# Side-chain changes in an antibody Fv against a Yersinia DUF1493 family protein

The starting design is an antibody Fv set against a largely helical face of its target, a DUF1493 family protein from Yersinia. In this document, structures and binding effects alike are inferred by computation, and none has been measured.

Target: MVTDSDIEQRVIELFKKELPLVTTITFKKIPIKVDSVLQENFDFEDISDAADSYFKVFEVNYDNFDWRNYFPWKGKGFFSSKDPIQDKKPLTIRMFVESAKAGRWLYD

Starting design: VH: EVQLVESGGGLVQPGGSLRLSCATSGYTDGFYYIHWMRQAPGKGLEWVAGINVEFGTASHNQRFMDRFTISVDKSTSTAYMQMNSLRAEDTAVYYCARRPILIFSSPPDDFGVWGQGTLVTVSS VL: DIQMTQSPSSLSASVGDRVTITCRASQDISKRLNWYQQKPGKAPKLLIYYADSLQSGVPSRFSGSGSGTDYTLTISSLQPEDFATYYCQQYRGGPWTFGQGTKVEIK

Predicted structure:
């Protein structure tokens, strides 16, 4: 029998395994946090590959999922110190966790 | 059914240029990549470049980055590879292939479709 | 670059035989592995993606397995149309790389 706590842990473990390691300019590892905005540290290819594995493993209904809600994500300009204003929804591991508990994508 | 057709191959002298096209037909509404592979006569397969059709973001094999540039026209579902400064070792059949984002591409069951290939011969 | 090593380079088999081809990656590729079939003069055909998922329209006698660095393609009962060259390919990291190929010949 799989509990909600077990689902949460399994989803977190999947994303930790599937996403590439992220380091700072000083080569310190950045841990993957459940509520962190994935687009800030990972590109579309990394996130979509991890999500493909997620949807297969947890058999989550993805009829409402649309990548256009989350990408393209705006990066900082090369000579700008200001964070860009995003017009796309943030995507977090918690969103995948809650959707796995529900059996369907919850965030259209 | 999704079909891919390469074109633009031919005979070119060293230092020359060619532009390859990969035209996609059939239903393609969804998220997928177009990738270019090549195969020299009697040799194995080598990845050259890929591009996300929806967002236009490309990745290139570093061996070719300064000479080959991939692009896509989303409105015509056509990917292009501009090949410059061609060398004899670039002689190969060039294939394009569609790689779906496994769960979200439409049609979802049509993974890994390849074109028939186009021959590029670089010879003096 | 992630190197892919296939084994064996060639094999001879009879119709009905069980055929096993292995592919080893130089580092963990987390099941980002495809298997292709290629016949002379033809484009490669995708058989298996994500290490163990069967492509639509591919006969169920083809199966894939493995994780980490070690992966296997199995043909449970070889048919006449299965004589071809087989390639593995990783897509974990750029550049994508292919194994050198395994030629399956009729005995």
């Amino acid at each position: 029998m799989v509990t909600d706590s077990d689902i949460e842990q399994r989803v977190i473990e999947l994303f930790k395994k599937e996403l590439p390691l992220v380091t700072t300019i000083t080569f310190k590892k950045i841990p993957i946090k459940v509520d962190s905005v994935l687009q800030e540290n990972f590109d579309f290819e990394d996130i979509s590959d991890a999500a493909d594995s997620y949807f297969k493993v947890f058999e989550v209904n993805y009829d409402n999922f649309d990548w256009r809600n989350y990408f393209p994500w705006k990066g900082k300009g090369f000579f700008s110190s200001k964070d860009p204003i995003q017009d796309k929804k943030p995507l977090t591991i918690r969103m995948f966790v809650e959707s796995a508990k529900a059996g369907r994508w919850l965030y259209d | 059914e999704v079909q891919l057709v390469e074109s633009g191959g031919g005979l070119v002298q060293p230092g020359g240029s060619l532009r390859l096209s990969c035209a996609t037909s059939g239903y393609t509404d969804g998220f997928y990549y177009i990738h270019w592979m090549r195969q020299a006569p009697g040799k194995g397969l080598e990845w050259v470049a890929g591009i996300n059709v929806e967002f236009g973001t490309a990745s290139h094999n570093q061996r070719f980055m300064d000479r080959f540039t991939i692009s896509v026209d989303k409105s015509t579902s056509t990917a292009y590879m501009q090949m410059n400064s061609l060398r004899a070792e670039d002689t190969a059949v060039y294939y394009c292939a569609r790689r779906p984002i496994l769960i979200f591409s439409s049609p979802p069951d049509d993974f890994g479709v390849w074109g028939q290939g186009t021959l590029v011969t670089v010879s003096s | 670059d992630i190197q892919m090593t296939q084994s064996p380079s060639s094999l001879s088999a009879s119709v009905g035989d069980r055929v096993t081809i292995t592919c080893r990656a130089s580092q963990d590729i987390s099941k980002r592995l495809n298997w292709y079939q290629q016949k002379p003069g033809k484009a490669p055909k995708l058989l298996i993606y994500y290490a163990d998922s069967l492509q639509s329209g591919v006969p169920s006698r083809f199966s894939g397995s493995g994780s980490g660095t070690d992966y296997t393609l199995t043909i449970s009962s070889l048919q006449p149309e299965d004589f071809a060259t087989y390639y593995c390919q990783q897509y974990r990291g750029g550049p994508w790389t292919f194994g050198q190929g395994t030629k399956v010949e009729i005995k």

Numbering is sequential along each chain and follows no antibody scheme. VH Tyr33, Asn52, Phe55 and Ile101 gather around target Phe44, while VH Phe31 lies against target Trp67 and Arg68. Salt bridges join VH Glu54 to target Arg68 and VH Arg99 to target Asp49. The tip of CDR-H3 reaches target Asp52, Phe55 and Tyr62, and VL Arg32, Tyr50 and Arg92 converge on target Glu18.

Each mutant is built on and compared with the template, meaning the best design so far.

## Aspartate in place of VH Ile103

This mutant is predicted to underperform the template by a wide margin. Ile103 rests against target Asp52, Phe55 and Tyr62, with a backbone hydrogen bond to Tyr62. With aspartate there is no reliable pose to inspect, but a carboxylate near target Asp52 plausibly brings repulsion as well as lost packing.

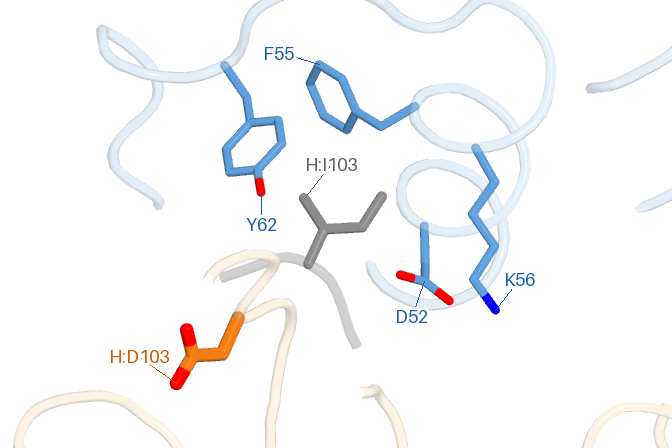
Aspartate in place of VH Ile103 near target Asp52, Phe55 and Tyr62, with the old side chain gray, the new one orange and target residues blue. Here and below, any dashes link polar atoms that lie close in one sampled model; the description keeps to bonds found in a majority of the models.

## Phenylalanine in place of VH Tyr33, serine in place of VH Asn52

Predicted binding after these changes is stronger. Both positions keep touching target Phe44, and Phe33 also reaches target Glu45. VH His35 gains a hydrogen bond to Glu45, while VH Glu54 loses its salt bridge to target Arg68. Trimming both side chains may let the binder settle closer, though this mutant cannot divide the credit. Both changes enter the template.

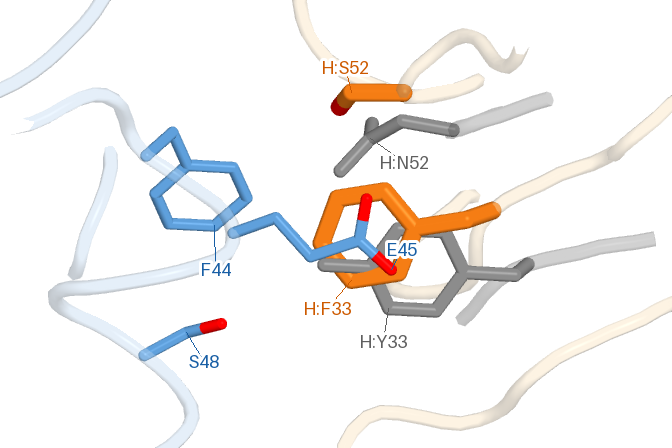
Phenylalanine in place of VH Tyr33 and serine in place of VH Asn52, with target Phe44, Glu45 and Ser48.

## Glutamate in place of VH Phe55, isoleucine in place of VH Leu102

Together these greatly destabilize the modelled complex. VH Phe55 nestles among target Phe44, Trp67, Arg68, Phe71 and Pro72, and glutamate retains only Phe71 and Pro72. Position 102 skims target Asp52 and Lys56 either way, and VH Ile103 loses a backbone hydrogen bond to Asp52. Charge in an aromatic pocket is the likelier culprit, although it is not tested alone.

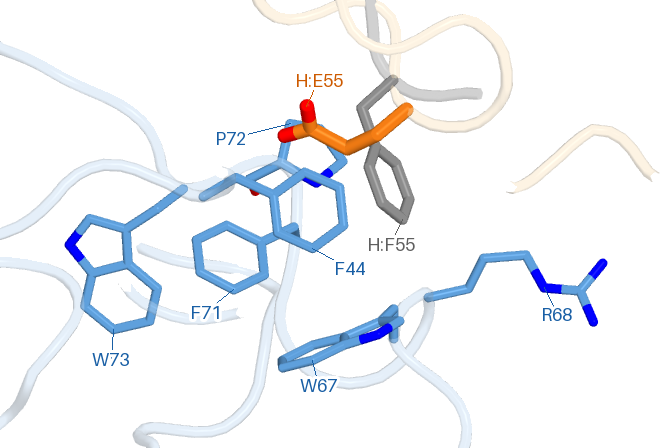
Glutamate in place of VH Phe55, with target Phe44, Trp67, Arg68, Phe71 and Pro72.

## Leucine in place of VH Phe55

Leucine is predicted to underperform the template. It keeps target Phe44, Arg68 and Phe71 but lets go of Trp67 and Pro72, and the return of VH Glu54's salt bridge does not compensate. The pocket seems to want a broad, flat ring as well as hydrophobicity.

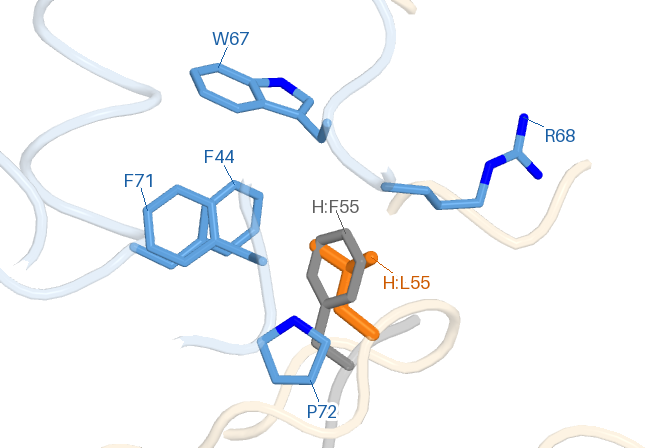
Leucine in place of VH Phe55, with target Phe44, Trp67, Arg68, Phe71 and Pro72.

## Tyrosine in place of VH Phe33

Computed binding after this reversion is much weaker. Tyrosine still meets target Phe44 and Glu45 and adds a hydrogen bond to target Ser48, but VH Ser52 loses touch with Phe44. The hydroxyl may cost more in burial and fit than its bond repays. With Ser52 present, phenylalanine is clearly preferred.

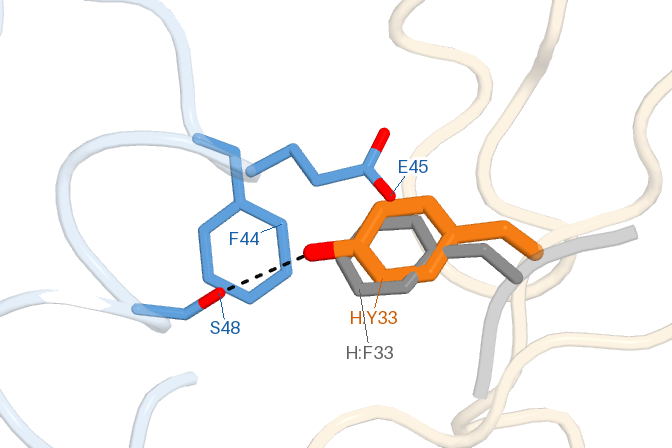
Tyrosine in place of VH Phe33, with target Phe44, Glu45 and Ser48.

## Leucine in place of VH Phe33

This change destabilizes the predicted complex. Leucine holds on to target Glu45, but both it and VH Ser52 lose target Phe44, suggesting that the ring helps seat this part of the binder.

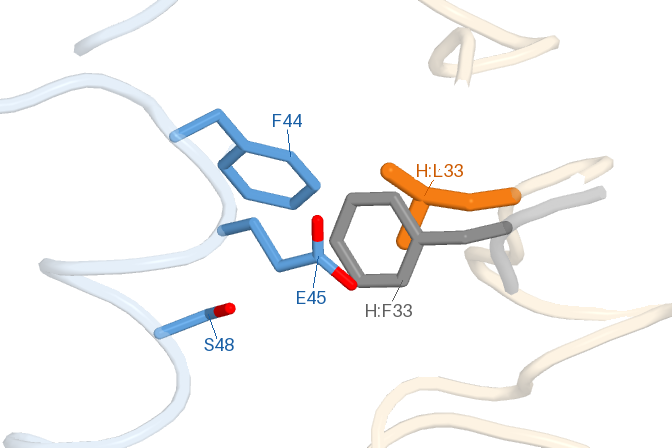
Leucine in place of VH Phe33, with target Phe44, Glu45 and Ser48.

## Tryptophan in place of VH Thr57

The mutant is predicted to fall far below the template. Threonine only grazes target Phe44 and Pro72, whereas tryptophan presses against target Asp43, Phe44, Phe71 and Trp73, and VH Leu102 gains contact with target Asp52. The added contacts do not explain the loss, though the bulky indole could strain the fit.

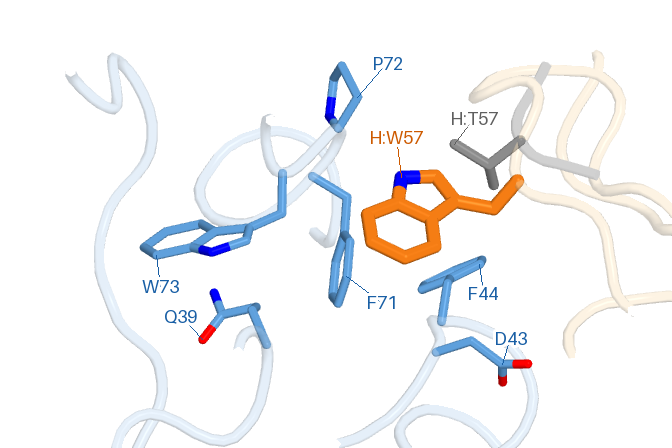
Tryptophan in place of VH Thr57, with target Asp43, Phe44, Phe71, Pro72 and Trp73.

## Asparagine in place of VH Ser52, histidine in place of VH Arg99

Expected binding is much weaker. In the template, Ser52 touches target Phe44 and Arg99 forms salt bridges with target Glu45 and Asp49; the mutant has no dependable pose. Asn52 is compatible with the starting pose, so suspicion falls on histidine, which is shorter than arginine and mostly uncharged.

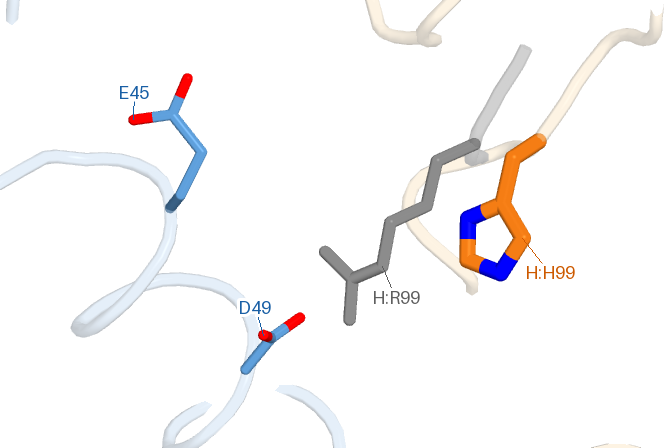
Histidine in place of VH Arg99, with target Glu45 and Asp49.

## Arginine in place of VH Ile103

The modelled complex is about as stable as before. Isoleucine contacts target Asp52, Phe55, Lys56 and Tyr62, with a backbone hydrogen bond to Asp52, while arginine keeps only Tyr62. That packing therefore looks dispensable, and aspartate's result more likely reflects its negative charge. The template keeps isoleucine.

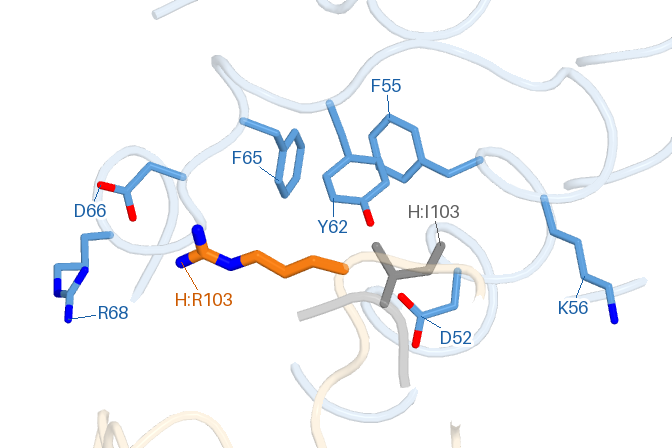
Arginine in place of VH Ile103, with target Asp52, Phe55, Lys56 and Tyr62.

## Alanine in place of VH Ile101

Alanine is predicted to outperform the template. Isoleucine leans on target Phe44, whereas alanine just brushes Phe44, Ser48, Asp52 and Trp67. VL Arg32 gains contact with target Asp49, and VH Phe104 loses target Tyr62. Removing a β-branched side chain may let the loop settle more comfortably. Ala101 is carried forward.

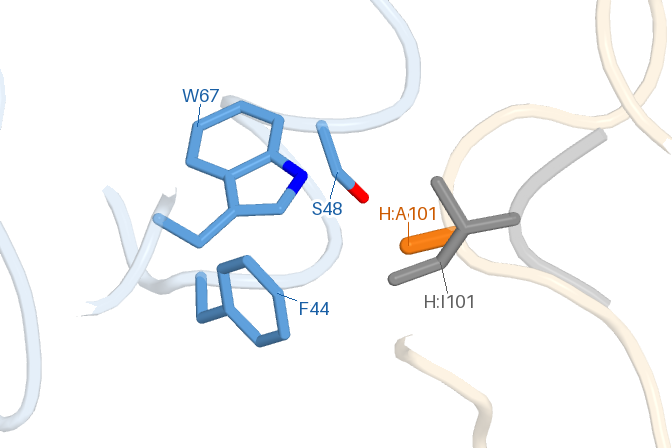
Alanine in place of VH Ile101, with target Phe44, Ser48 and Trp67.

## Asparagine in place of VH Ala101, arginine in place of VH Ser105

Predicted binding after this pair is weaker. Asn101 hydrogen-bonds to target Ser48 and VH Arg99 gains packing against target Glu45, but Arg105 gives up serine's contact with target Tyr62 and finds no lasting partner. Either that loss or a partly buried amide could be responsible.

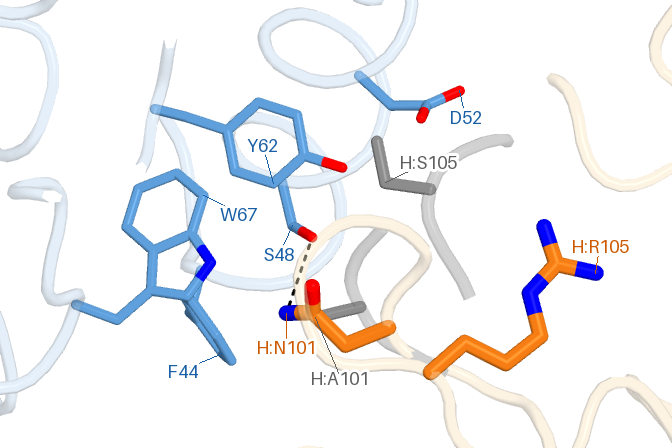
Asparagine in place of VH Ala101 and arginine in place of VH Ser105, with target Phe44, Ser48 and Tyr62.

## Valine in place of VH Phe33, aspartate in place of VH Ser52

These changes sharply destabilize the computed complex. Valine keeps target Glu45 but loses target Phe44, as leucine does. The new aspartate still touches Phe44, placing a negative charge against a ring on an already acidic face. Both could hurt, and new contacts from VH Arg99 and Ala101 do not offset them.

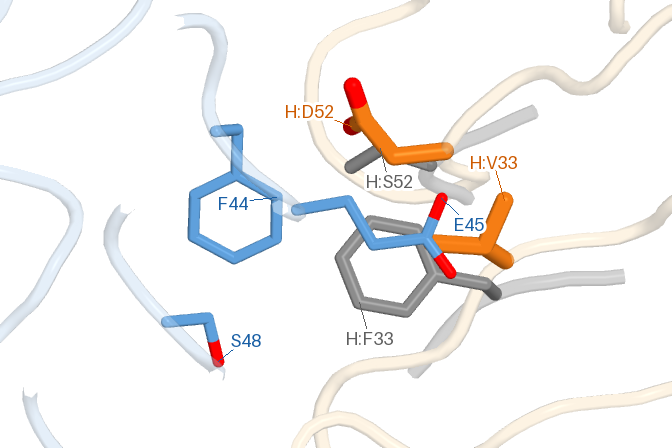
Valine in place of VH Phe33 and aspartate in place of VH Ser52, with target Phe44, Glu45 and Ser48.

## Isoleucine in place of VL Tyr91, leucine in place of VL Arg92

This mutant roughly matches the template in the predictions. Position 91 hardly reaches target Asp49 either way. Arg92's hydrogen bonds to the backbone of target Lys17 and Leu19 give way to leucine packing against target Glu18 and Pro20, and VL Ser30 gains a hydrogen bond to Glu18. The trade appears even, and neither change is kept.

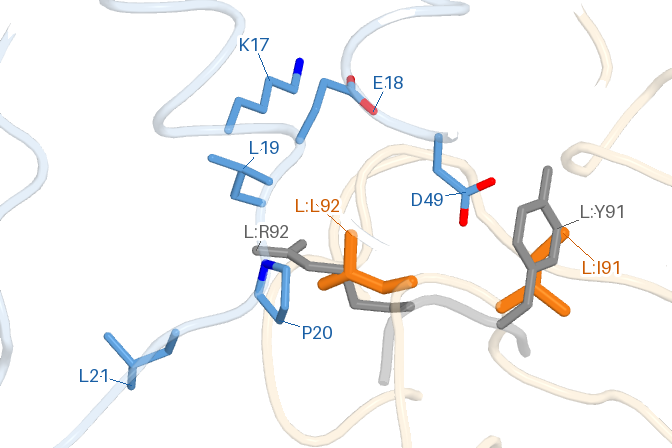
Isoleucine in place of VL Tyr91 and leucine in place of VL Arg92, with target Lys17, Glu18, Leu19, Pro20 and Asp49.

## Leucine in place of VH Ala101, leucine in place of VL Arg92

Modelled binding is about the same. Leu101 fits against target Phe44 and Trp67, while VH Phe31 loses Trp67. VL Leu92 gives up arginine's backbone bonds and only skims the surface. Unless the effects cancel, position 101 can hold some bulk, so isoleucine's drawback may be its shape. The template stays.

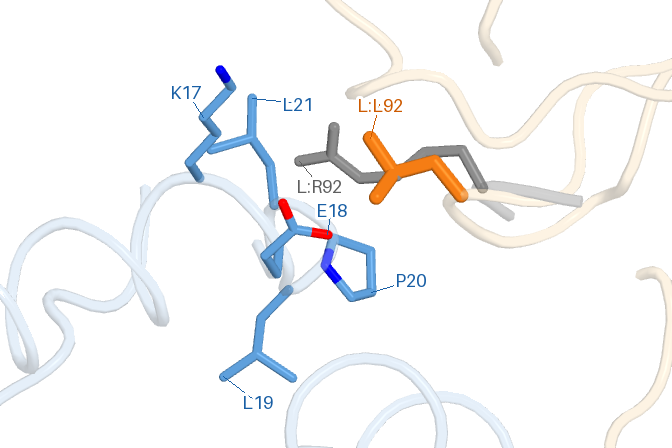
Leucine in place of VL Arg92, with target Lys17, Glu18, Leu19 and Pro20.

## Glycine in place of VH Ser52, valine in place of VH Ser105

The pair destabilizes the predicted complex. Glycine loses serine's contact with target Phe44. Valine keeps target Tyr62, adds target Phe55 and Lys56, and makes a backbone hydrogen bond to target Asp52. A gap beside Phe44 or a looser CDR-H2 may outweigh those gains, but neither change is isolated.

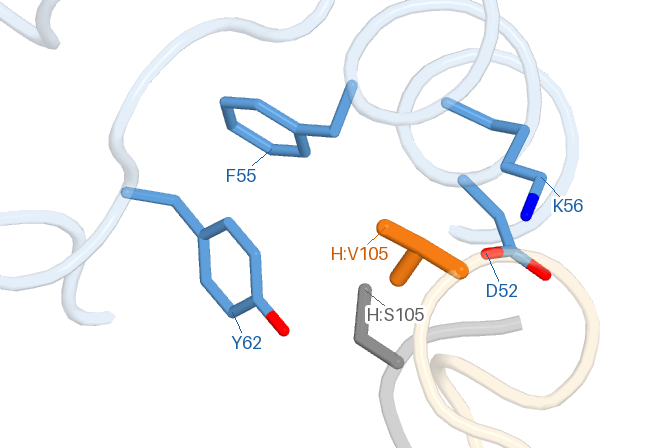
Valine in place of VH Ser105, with target Asp52, Phe55, Lys56 and Tyr62.

## Lysine in place of VH Arg99

Lysine is predicted to outperform the template. Both side chains form salt bridges with target Glu45 and Asp49, so the contacts leave the gain unexplained. Lysine's compact charged tip may simply fit better between the acids. Lys99 joins the template.

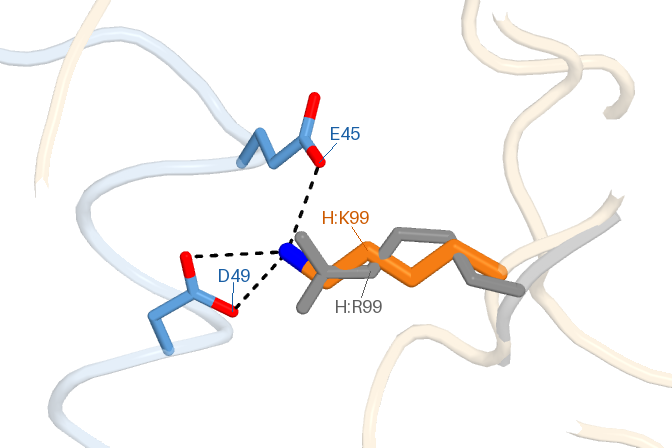
Lysine in place of VH Arg99, with target Glu45 and Asp49.

## Phenylalanine in place of VH Leu102

Computed binding is essentially unchanged. The ring keeps leucine's contacts with target Asp52 and Phe55 and extends to target Tyr62 and Phe65. VH Ser105 also gains hydrogen bonds to Asp52 and contact with target Phe55. The site seems to have room for a ring without rewarding it, so leucine stays.

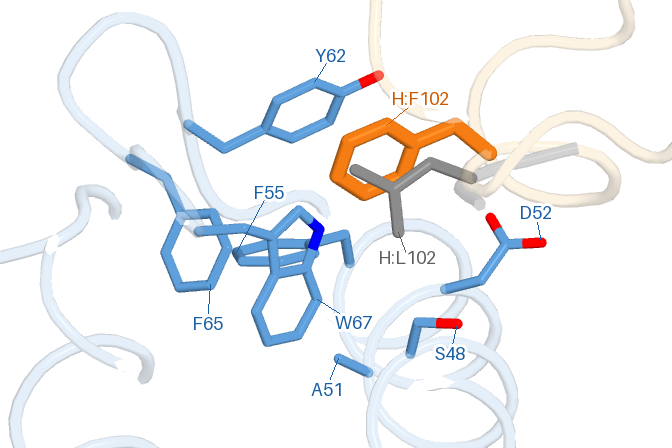
Phenylalanine in place of VH Leu102, with target Asp52, Phe55, Tyr62 and Phe65.

## The resulting design and what the target wants

The best design carries VH Phe33, Ser52, Lys99 and Ala101, with VL unchanged. It is predicted to bind far better than the start, through a confidently modelled interface.

Final design: VH: EVQLVESGGGLVQPGGSLRLSCATSGYTDGFYFIHWMRQAPGKGLEWVAGISVEFGTASHNQRFMDRFTISVDKSTSTAYMQMNSLRAEDTAVYYCARKPALIFSSPPDDFGVWGQGTLVTVSS VL: DIQMTQSPSSLSASVGDRVTITCRASQDISKRLNWYQQKPGKAPKLLIYYADSLQSGVPSRFSGSGSGTDYTLTISSLQPEDFATYYCQQYRGGPWTFGQGTKVEIK

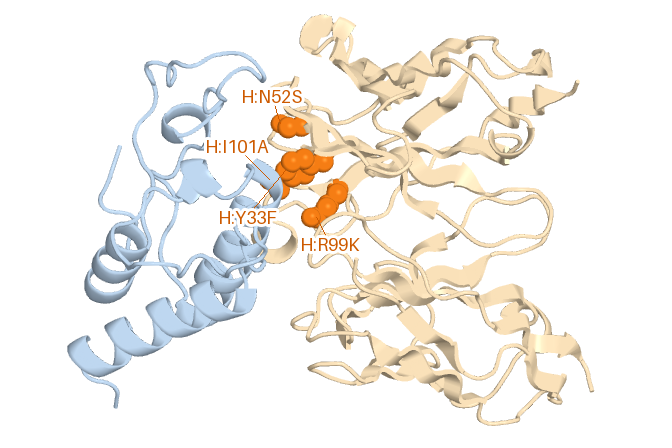
The whole final complex, with the target pale blue, the binder pale orange and side chains that differ from the start as orange spheres.

The predictions favor phenylalanine at VH 33 and VH 55, around target Phe44 and the neighboring Trp67, Phe71 and Pro72. Serine suits VH 52, though it is never tested alone. Target Glu45 and Asp49 call for a flexible cation at VH 99, preferably lysine, with VH His35 also bonding to Glu45. Alanine is preferred to isoleucine at VH 101, and leucine may be tolerated.

Other positions look more forgiving: VH 102 accepts leucine or phenylalanine, VH 103 isoleucine or arginine, and VL 92 apparently arginine or leucine. VH Phe31, VH Phe104 and VL Arg32 also contact the target, but no mutant tests them.

The predictions argue against tyrosine at VH 33, aliphatic replacements for either key phenylalanine, tryptophan at VH 57 and aspartate at VH 103. Acids at VH 52 or 55 and histidine at VH 99 are suspect too, on the evidence of paired changes. Fit and charge appear to matter more here than extra contacts.